# Changing a nanobody against RimM

The surface this nanobody covers at the start is a patch of strands and loops in the C-terminal part of the ribosome maturation factor RimM, from Peptoniphilaceae. Hydrophobic side chains lie there among polar and charged ones.

Target sequence: MKKLSDFSIIGKIINTRGIKGELKVQPVNEDLARFYELESVFVGENLEEFEILKISDNNKFIFMSFRDYENINDVLHLKGENIYVHDTRRVELKENQFFVDDIIGSKVVNTENIVLGIIIDIIENPANDVYVLEDEKRVRSFIPAVKAFIKKVDTENKVIVIDPIEGMIN

Starting nanobody: QVQLQESGGGLVQPGGSLRLSCAASGSIFSIKIAGWYRQAPGKQREPVAISLPGGSAVYAEPVKGRFTISRDNAQNKVYLQMNSLKPEDTAVYYCWLLFPGEDKVSWGQGTQVTVSS

Predicted complex (target, then binder):
């Protein structure tokens, strides 16, 4: 059974938009980027889980729809409810602080353990940090610090495993 | 299966402007992260710009202040506004997109930009 105390509010459903189940969401803060990292959210104090189908924003509000809830009649009951995510911030904050200290100078390998280069800089960004990778030919690549690209960070050995776009890093 | 179509390339004089577009079809999700890379003849592909969720962007040093990446998540389109173009900007420009829940990106076939008098 899910406990409400294990979840954090990230926004509130304030209205519907159109007839195809799209919801207008007031986020709790200006960090709209966190919504795009989510595959699902929990809605209401019963913590019913919904898989995100579409998401967009106008720099102030989030607009999202849910898989299998594609008619306004399927979502009207959600109006006024809070949107929650599982609260993992305590662990991630601690690990993120360590990762910042250990990231610059880390060796970068792909999932086949082929060396791709060294992290020479971190571009801090409200949405996601971006790692700057420099290869042996001094060609630089930008790697968003997201799970699609960053597969493992080994702070003891200063090794980062990435799964890059083919052709992105030569 | 996602399909990307770049457009807006062409021949332009130094100091001119071009706007590249990248349109995605075949995904039911909105774009999470998007970017542009370029490759000049005989050179390796290099980053140009990345559009992050929430409207933030990152630019390679050679293009800062001249190029602007933007996107329309409702239409799954990404744009690159290129101003004050220089001959060294001559390259094939490729877009790439990452959608929610996917662990690899989609990328296009490229569009040629040539800056010459």
């Amino acid at each position: 059974m899910k406990k409400l105390s294990d979840f954090s509010i990230i926004g509130k459903i304030i209205n519907t938009r159109g007839i195809k189940g799209e919801l207008k969401v007031q986020p709790v803060n200006e960090d709209l980027a966190r919504f795009y990292e989510l595959e699902s959210v929990f809605v209401g104090e019963n913590l019913e889980e919904f898989e995100i189908l579409k998401i967009s924003d106008n720099n102030k509000f989030i607009f999202m729809s849910f898989r299998d809830y594609e008619n306004i009649n399927d979502v009207l009951h959600l109006k006024g409810e809070n949107i929650y995510v599982h609260d993992t911030r305590r662990v991630e904050l601690k690990e993120n602080q360590f990762f910042v200290d250990d990231i610059i100078g880390s060796k970068v390998v792909n999932t086949e353990n082929i060396v791709l280069g060294i992290i020479i800089d971190i571009i801090e960004n409200p949405a996601n940090d971006v790692y700057v990778l420099e290869d042996e030919k001094r060609v630089r690549s930008f790697i968003p610090a997201v799970k699609a690209f960053i597969k493992k960070v080994d702070t003891e050995n200063k090794v980062i495993v990435i799964d890059p776009i083919e052709g992105m890093i030569n | 299966q996602v399909q990307l179509q770049e457009s807006g390339g062409g021949l332009v004089q130094p100091g001119g402007s071009l706007r590249l577009s990248c349109a995605a079809s075949g995904s039911i999700f909105s774009i999470k992260i998007a970017g542009w890379y370029r490759q000049a003849p005989g050179k390796q592909r290099e980053p140009v710009a990345i559009s992050l969720p929430g409207g933030s962007a990152v630019y390679a040093e050679p293009v800062k202040g001249r190029f602007t990446i933007s996107r329309d998540n409702a239409q799954n389109k990404v744009y690159l506004q290129m101003n004050s173009l220089k001959p060294e900007d001559t390259a094939v420009y490729y877009c790439w997109l990452l959608f929610p829940g996917e662990d690899k990106v989609s990328w296009g076939q490229g569009t040629q930009v040539t800056v010459s008098s």

All structures and effects here are computed from predictions of the interface, and none is measured. Numbering runs sequentially along each chain, without an antibody scheme. Each mutant is built on and compared with the parent, the best design so far.

## Valine 58 to aspartate

What does a negative charge do at this CDR2 position?

Result: Predicted binding is reduced. The parent's Val58 rests against target Ile123 and Phe142, while the mutant has no reliable pose. A carboxylate probably sits poorly between these hydrophobic residues.

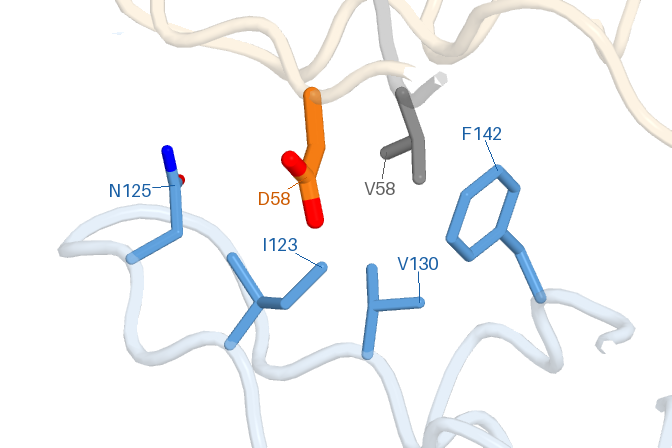
Valine 58 to aspartate near target Ile123 and Phe142, with the old side chain gray, the new one orange and target residues blue. Here and below, any dashes link polar atoms that lie close in one sampled model; some don't hold up in repeat predictions, and the text doesn't count them.

## Phenylalanine 29 to serine, leucine 52 to tyrosine, alanine 57 to threonine

How does adding three hydroxyl groups across CDR1 and CDR2 fare?

Result: The mutant comes out behind in the prediction, and its placement is uncertain. Of the original residues, only Leu52 makes steady contact, with target Asn125 and Val130. That makes it a suspect, but the changes cannot be separated here.

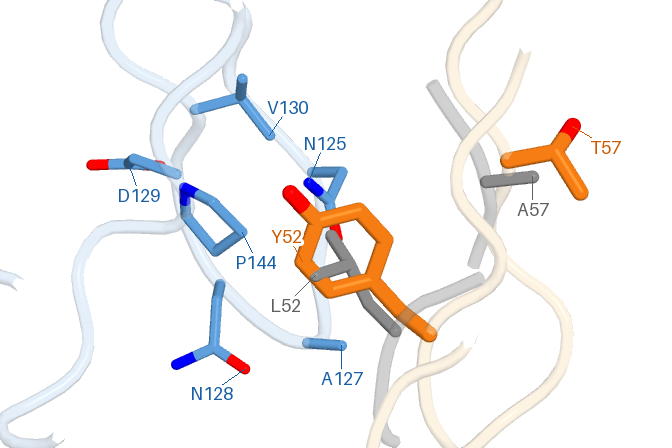
Leucine 52 to tyrosine and alanine 57 to threonine near target Asn125 and Val130.

## Serine 56 to isoleucine

What if this small CDR2 residue becomes branched and hydrophobic?

Result: Predicted affinity decreases. Ser56 hydrogen-bonds to target Asn125, which isoleucine's side chain cannot do. Losing that bond may be why no convincing pose emerges.

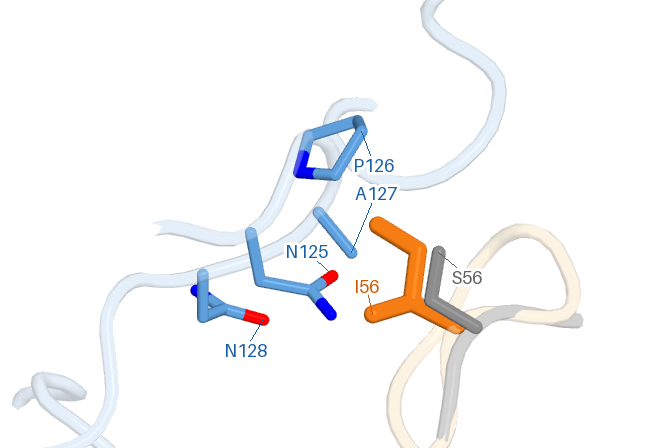
Serine 56 to isoleucine, laid onto the parent's pose, near target Asn125.

## Phenylalanine 29 to serine

What does this CDR1 change do alone?

Result: Predicted binding is essentially unchanged, so the parent stays. Phe29 has no steady contact, and serine only grazes target Leu53 and Arg67. The earlier triple mutant's loss therefore probably involves its CDR2 changes.

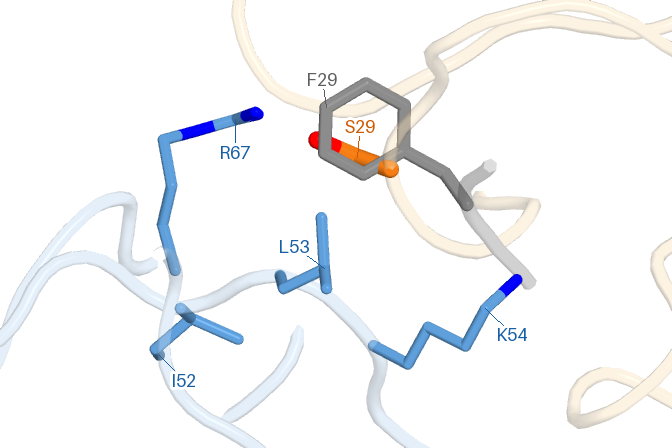
Phenylalanine 29 to serine near target Leu53 and Arg67.

## Isoleucine 50 to phenylalanine

How does an aromatic ring fare at the start of CDR2?

Result: The calculation disfavors it. Ile50 nestles against target Phe142 and Pro144, whereas the mutant cannot be placed with confidence. Both side chains are hydrophobic, so size or shape is the likely problem.

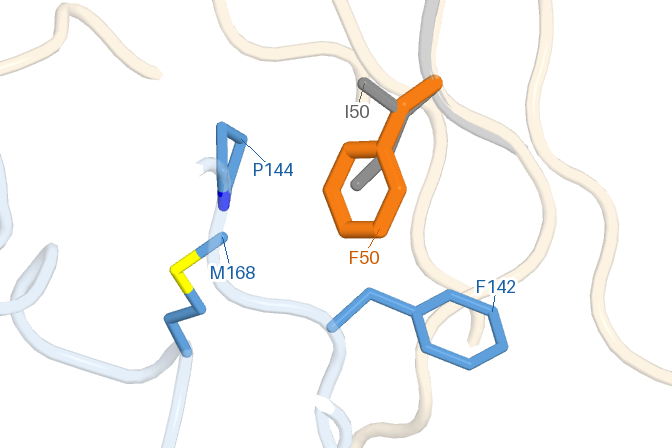
Isoleucine 50 to phenylalanine, laid onto the parent's pose, near target Phe142 and Pro144.

## Glycine 54 to serine, serine 56 to glutamine, tyrosine 59 to asparagine

What follows from three polar replacements in CDR2?

Result: Predicted binding is reduced, with no dependable pose. In the parent, Gly54 has no steady partner, Tyr59 brushes target Phe142, and Ser56 bonds to target Asn125. Glutamine may be too long to keep that bond, though any of the three could be responsible.

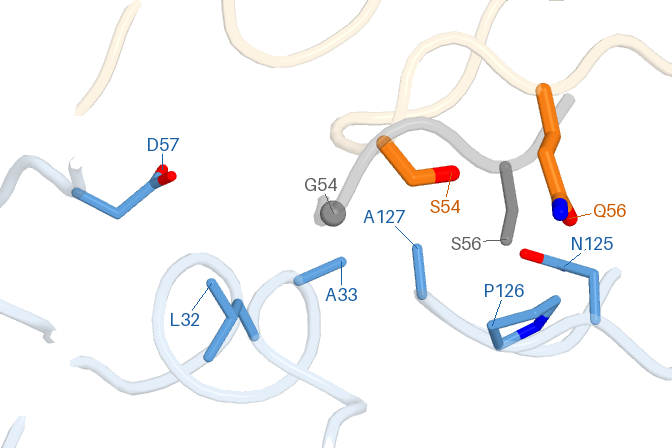
Serine 56 to glutamine and glycine 54 to serine near target Ala33 and Asn125.

## Tryptophan 96 to leucine

What happens with a smaller hydrophobic residue at the base of CDR3?

Result: Predicted affinity falls, and the pose becomes uncertain. Trp96 spans target Phe149, Ile165 and Met168, a cluster that leucine is probably too small to cover.

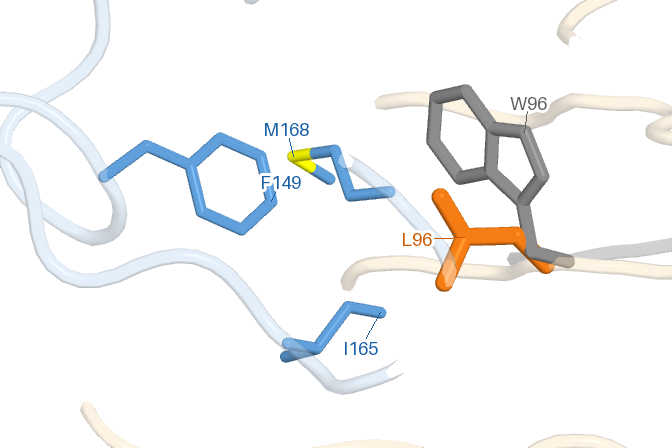
Tryptophan 96 to leucine near target Phe149, Ile165 and Met168.

## Serine 30 to asparagine

Does an amide in CDR1 make a difference?

Result: The prediction stays about level, and the parent is kept. Unlike serine, which has no steady contact, Asn30 meets target Lys54 and Ile55 and hydrogen-bonds to the latter's backbone. Binder Leu98 also reaches target Phe149. New contacts need not bring a gain.

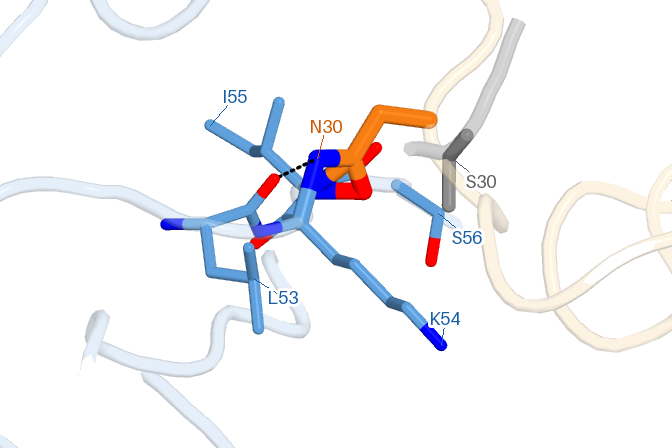
Serine 30 to asparagine near target Lys54 and Ile55.

## Serine 30 to methionine

What about a long, nonpolar side chain at the same place?

Result: Predicted binding is again about the same, and the change is left behind. Neither serine nor methionine holds steadily to the target.

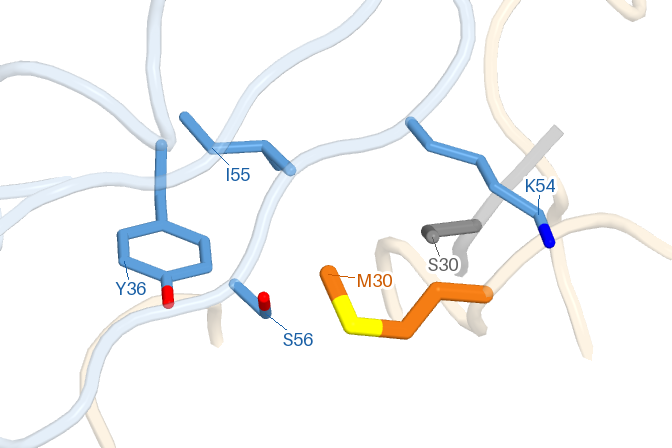
Serine 30 to methionine near target Lys54 and Ile55.

## Lysine 32 to arginine

Does it matter which positive residue CDR1 carries here?

Result: Predicted binding is improved, and this mutant becomes the parent. Lysine has no steady contact, but Arg32 lies against target Val146, and binder Trp107 gains contact with target Met168. With charge conserved, arginine's reach and flat guanidinium group may be what helps.

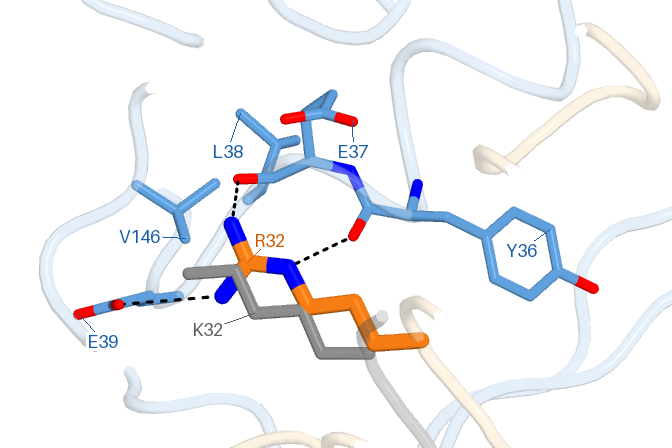
Lysine 32 to arginine near target Glu37 and Val146.

## Phenylalanine 29 to tyrosine

What does one hydroxyl on this CDR1 ring do?

Result: The mutant falls behind in the prediction. Where phenylalanine has no steady partner, Tyr29 hydrogen-bonds to target Glu51 and Arg67 and touches Leu53. However, binder Trp107 loses its contact with target Met168 and its bond to the Glu166 backbone. The new bonds may pull the nanobody away from a better fit.

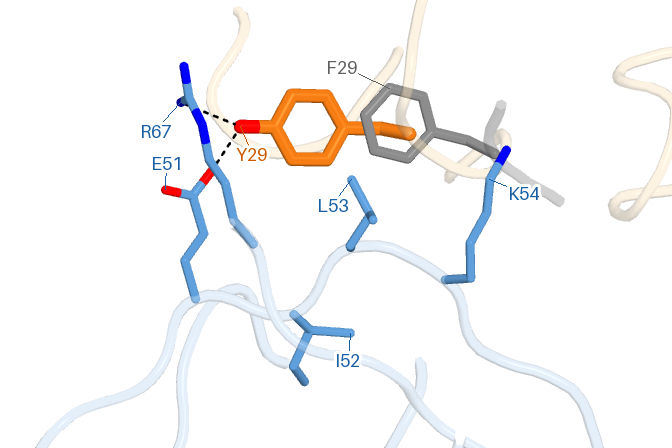
Phenylalanine 29 to tyrosine near target Glu51, Leu53 and Arg67.

## Aspartate 103 to valine

What comes of removing a negative charge from CDR3?

Result: Predicted affinity increases, giving a new parent. Asp103 forms a salt bridge with target Lys151, while valine merely skims target Val28 and Asn29. Binder Glu102 takes over the bridge, Gly101's backbone bonds to target Asn29, and Phe29 meets target Pro27. The benefit seems to come from this rearrangement more than from valine's own contacts.

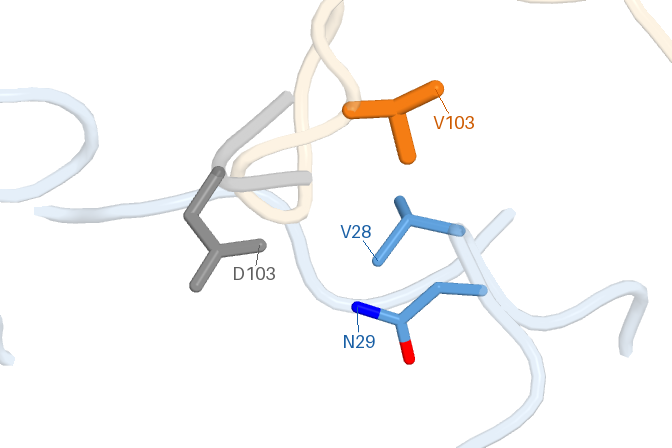
Aspartate 103 to valine near target Val28 and Asn29, with the parent laid onto the mutant's pose.

## Leucine 52 to phenylalanine

How does a nonpolar ring fare in the middle of CDR2?

Result: Predicted binding is about unchanged, so the parent stands. Phe52 keeps leucine's contacts with target Asn125 and Val130 and adds Ala127, Asn128 and Pro144. Losses elsewhere may offset this: binder Pro53 leaves target Ala127, and Trp107 leaves target Ile165.

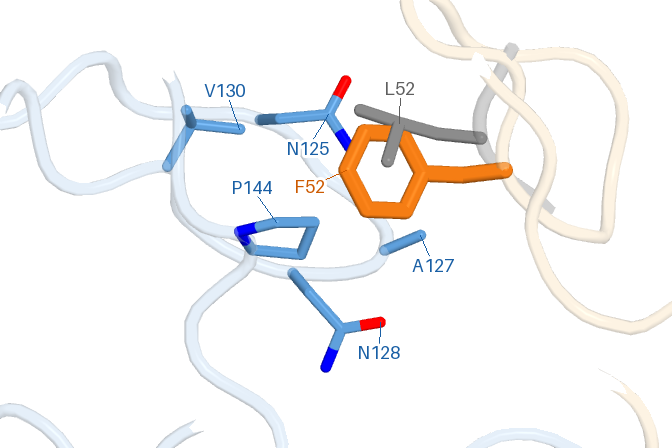
Leucine 52 to phenylalanine near target Asn125, Ala127, Val130 and Pro144.

## Phenylalanine 29 to proline, leucine 52 to phenylalanine, lysine 104 to arginine

What does one change in each CDR add up to?

Result: The calculation favors this mutant, and all three changes carry forward. Arg104 keeps lysine's salt bridge with target Asp163 and its contacts with Ala148, Phe149 and Ile165. It adds a bond to the target's Pro164 backbone, though it nears the like-charged Lys151.

Pro29 gives up the contacts phenylalanine makes in this parent, around target Lys12 and Pro27, while binder Arg32 gains a salt bridge with target Glu37. Phe52 spreads as before. Since it is neutral alone, the gain probably needs at least one of the other changes.

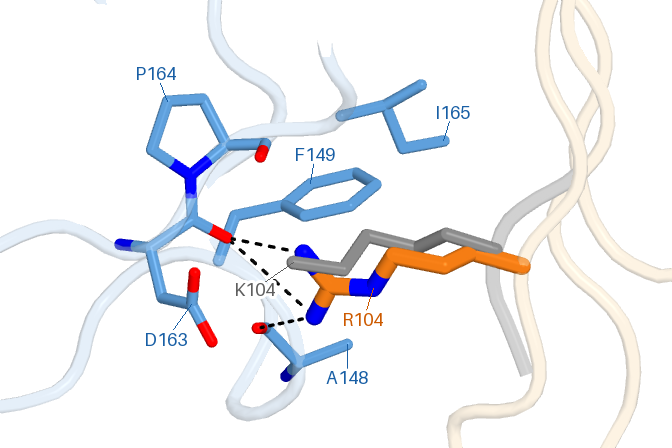
Lysine 104 to arginine near target Asp163, Pro164 and Ile165, with the parent laid onto the mutant's pose.

## Serine 30 to glycine

What if this CDR1 side chain is removed altogether?

Result: The mutant comes out ahead in the prediction and is the new parent. Ser30 now touches target Ser56, whereas glycine only brushes target Ile55. Next door, binder Pro29 gains a backbone-to-backbone hydrogen bond with that Ile55. Glycine's flexibility may let the loop settle against the target strand, despite some lost contacts elsewhere.

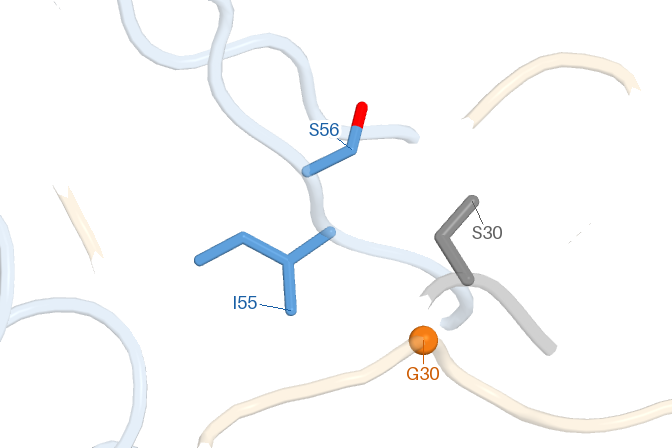
Serine 30 to glycine near target Ile55 and Ser56.

## Glycine 55 to tyrosine

What does a large side chain do in this CDR2 turn?

Result: Predicted affinity drops sharply, and no trustworthy pose remains. Gly55's backbone hydrogen-bonds to target Asn59. Tyrosine may crowd this close approach or disturb a turn that suits glycine.

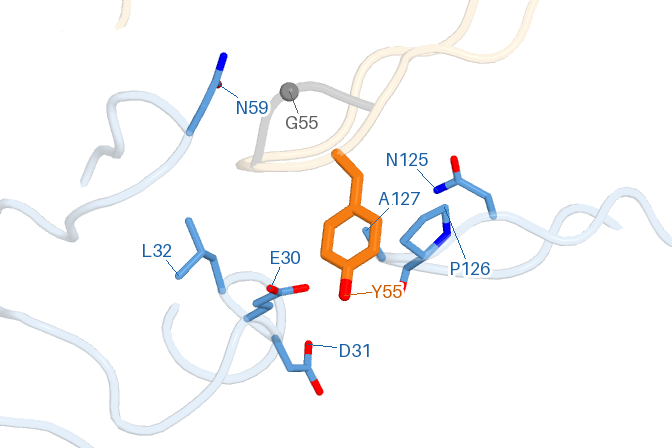
Glycine 55 to tyrosine, laid onto the parent's pose, near target Asn59 and Asn125.

## Proline 29 to serine, alanine 57 to threonine, proline 100 to tyrosine

How does replacing two loop prolines and a CDR2 alanine turn out?

Result: The calculation strongly disfavors it. Ser29 touches target Leu53 but lacks proline's backbone bond to Ile55. Pro100 rests on target Tyr36 and Ile55, and tyrosine keeps only Ile55. Position 57 grazes target Asn125 either way. Binder Arg32 also loses target Tyr36 and Glu37. The loops may have shifted, though no single change can be blamed.

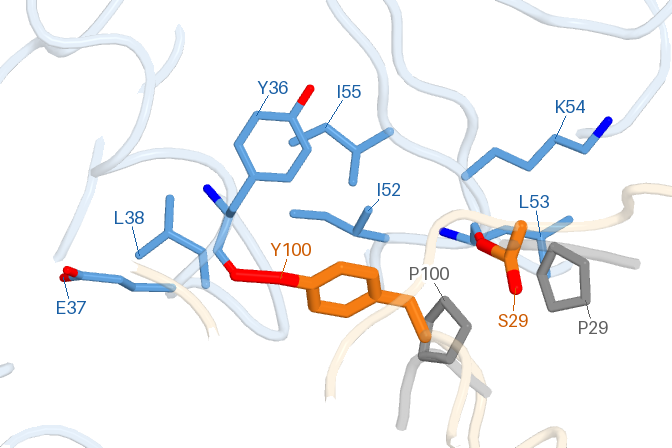
Proline 100 to tyrosine and proline 29 to serine near target Tyr36, Leu53 and Ile55.

## Proline 100 to leucine

What does a more flexible hydrophobic residue do in CDR3?

Result: Predicted binding is greatly reduced. Leu100 keeps proline's contacts with target Tyr36 and Ile55 and adds Ile52, yet binder Glu102 loses its bond to the target's Ala148 backbone, and Arg104 stops leaning on that alanine. Proline probably shapes the loop, which would also fit the loss in the Tyr100 mutant.

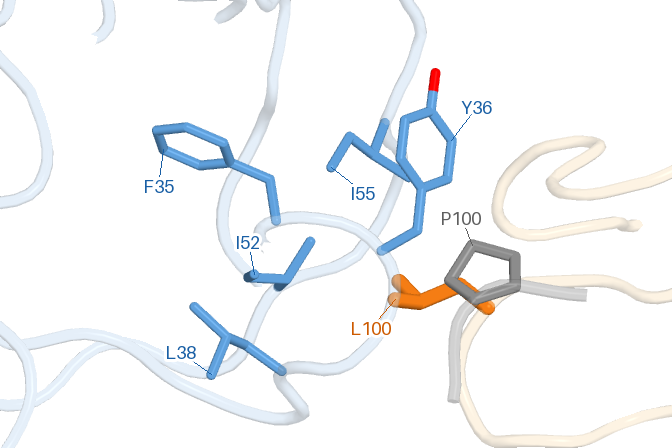
Proline 100 to leucine near target Tyr36, Ile52 and Ile55.

## What RimM wants from a binder

The best design is the mutant that introduces Gly30, and it also carries Pro29, Arg32, Phe52, Val103 and Arg104. It comes out far ahead of the start in the prediction, with a confidently modelled interface.

Final nanobody: QVQLQESGGGLVQPGGSLRLSCAASGSIPGIRIAGWYRQAPGKQREPVAISFPGGSAVYAEPVKGRFTISRDNAQNKVYLQMNSLKPEDTAVYYCWLLFPGEVRVSWGQGTQVTVSS

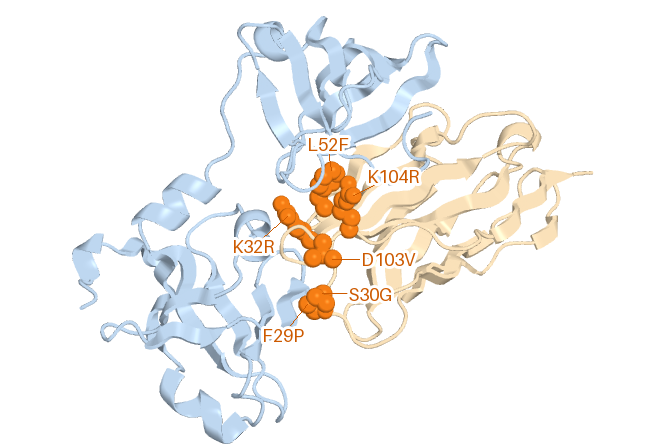
The final complex, with the target pale blue, the binder pale orange and side chains that differ from the start as orange spheres.

The predictions favor well-fitted hydrophobic residues at the core: binder Ile50 and Val58 against target Phe142, and Trp96 over target Phe149, Ile165 and Met168, with Trp107 alongside. Position 52 accepts leucine or phenylalanine against target Val130.

Around this core, they favor small residues in CDR2, with Gly55 beside target Asn59 and Ser56 bonding to target Asn125. Gly30 and Pro100 appear to shape the loops facing target Tyr36 and Ile55. Arg32 pairs with target Glu37 and Arg104 with target Asp163, although Arg104 and Pro29 are never tested alone. Valine is favored over aspartate at 103.

The predictions argue against a negative charge at 58, more bulk at 50, 55 or 56, less bulk at 96, tyrosine at 29 and replacing Pro100. Above all, they favor preserving the existing fit over adding contacts at its expense.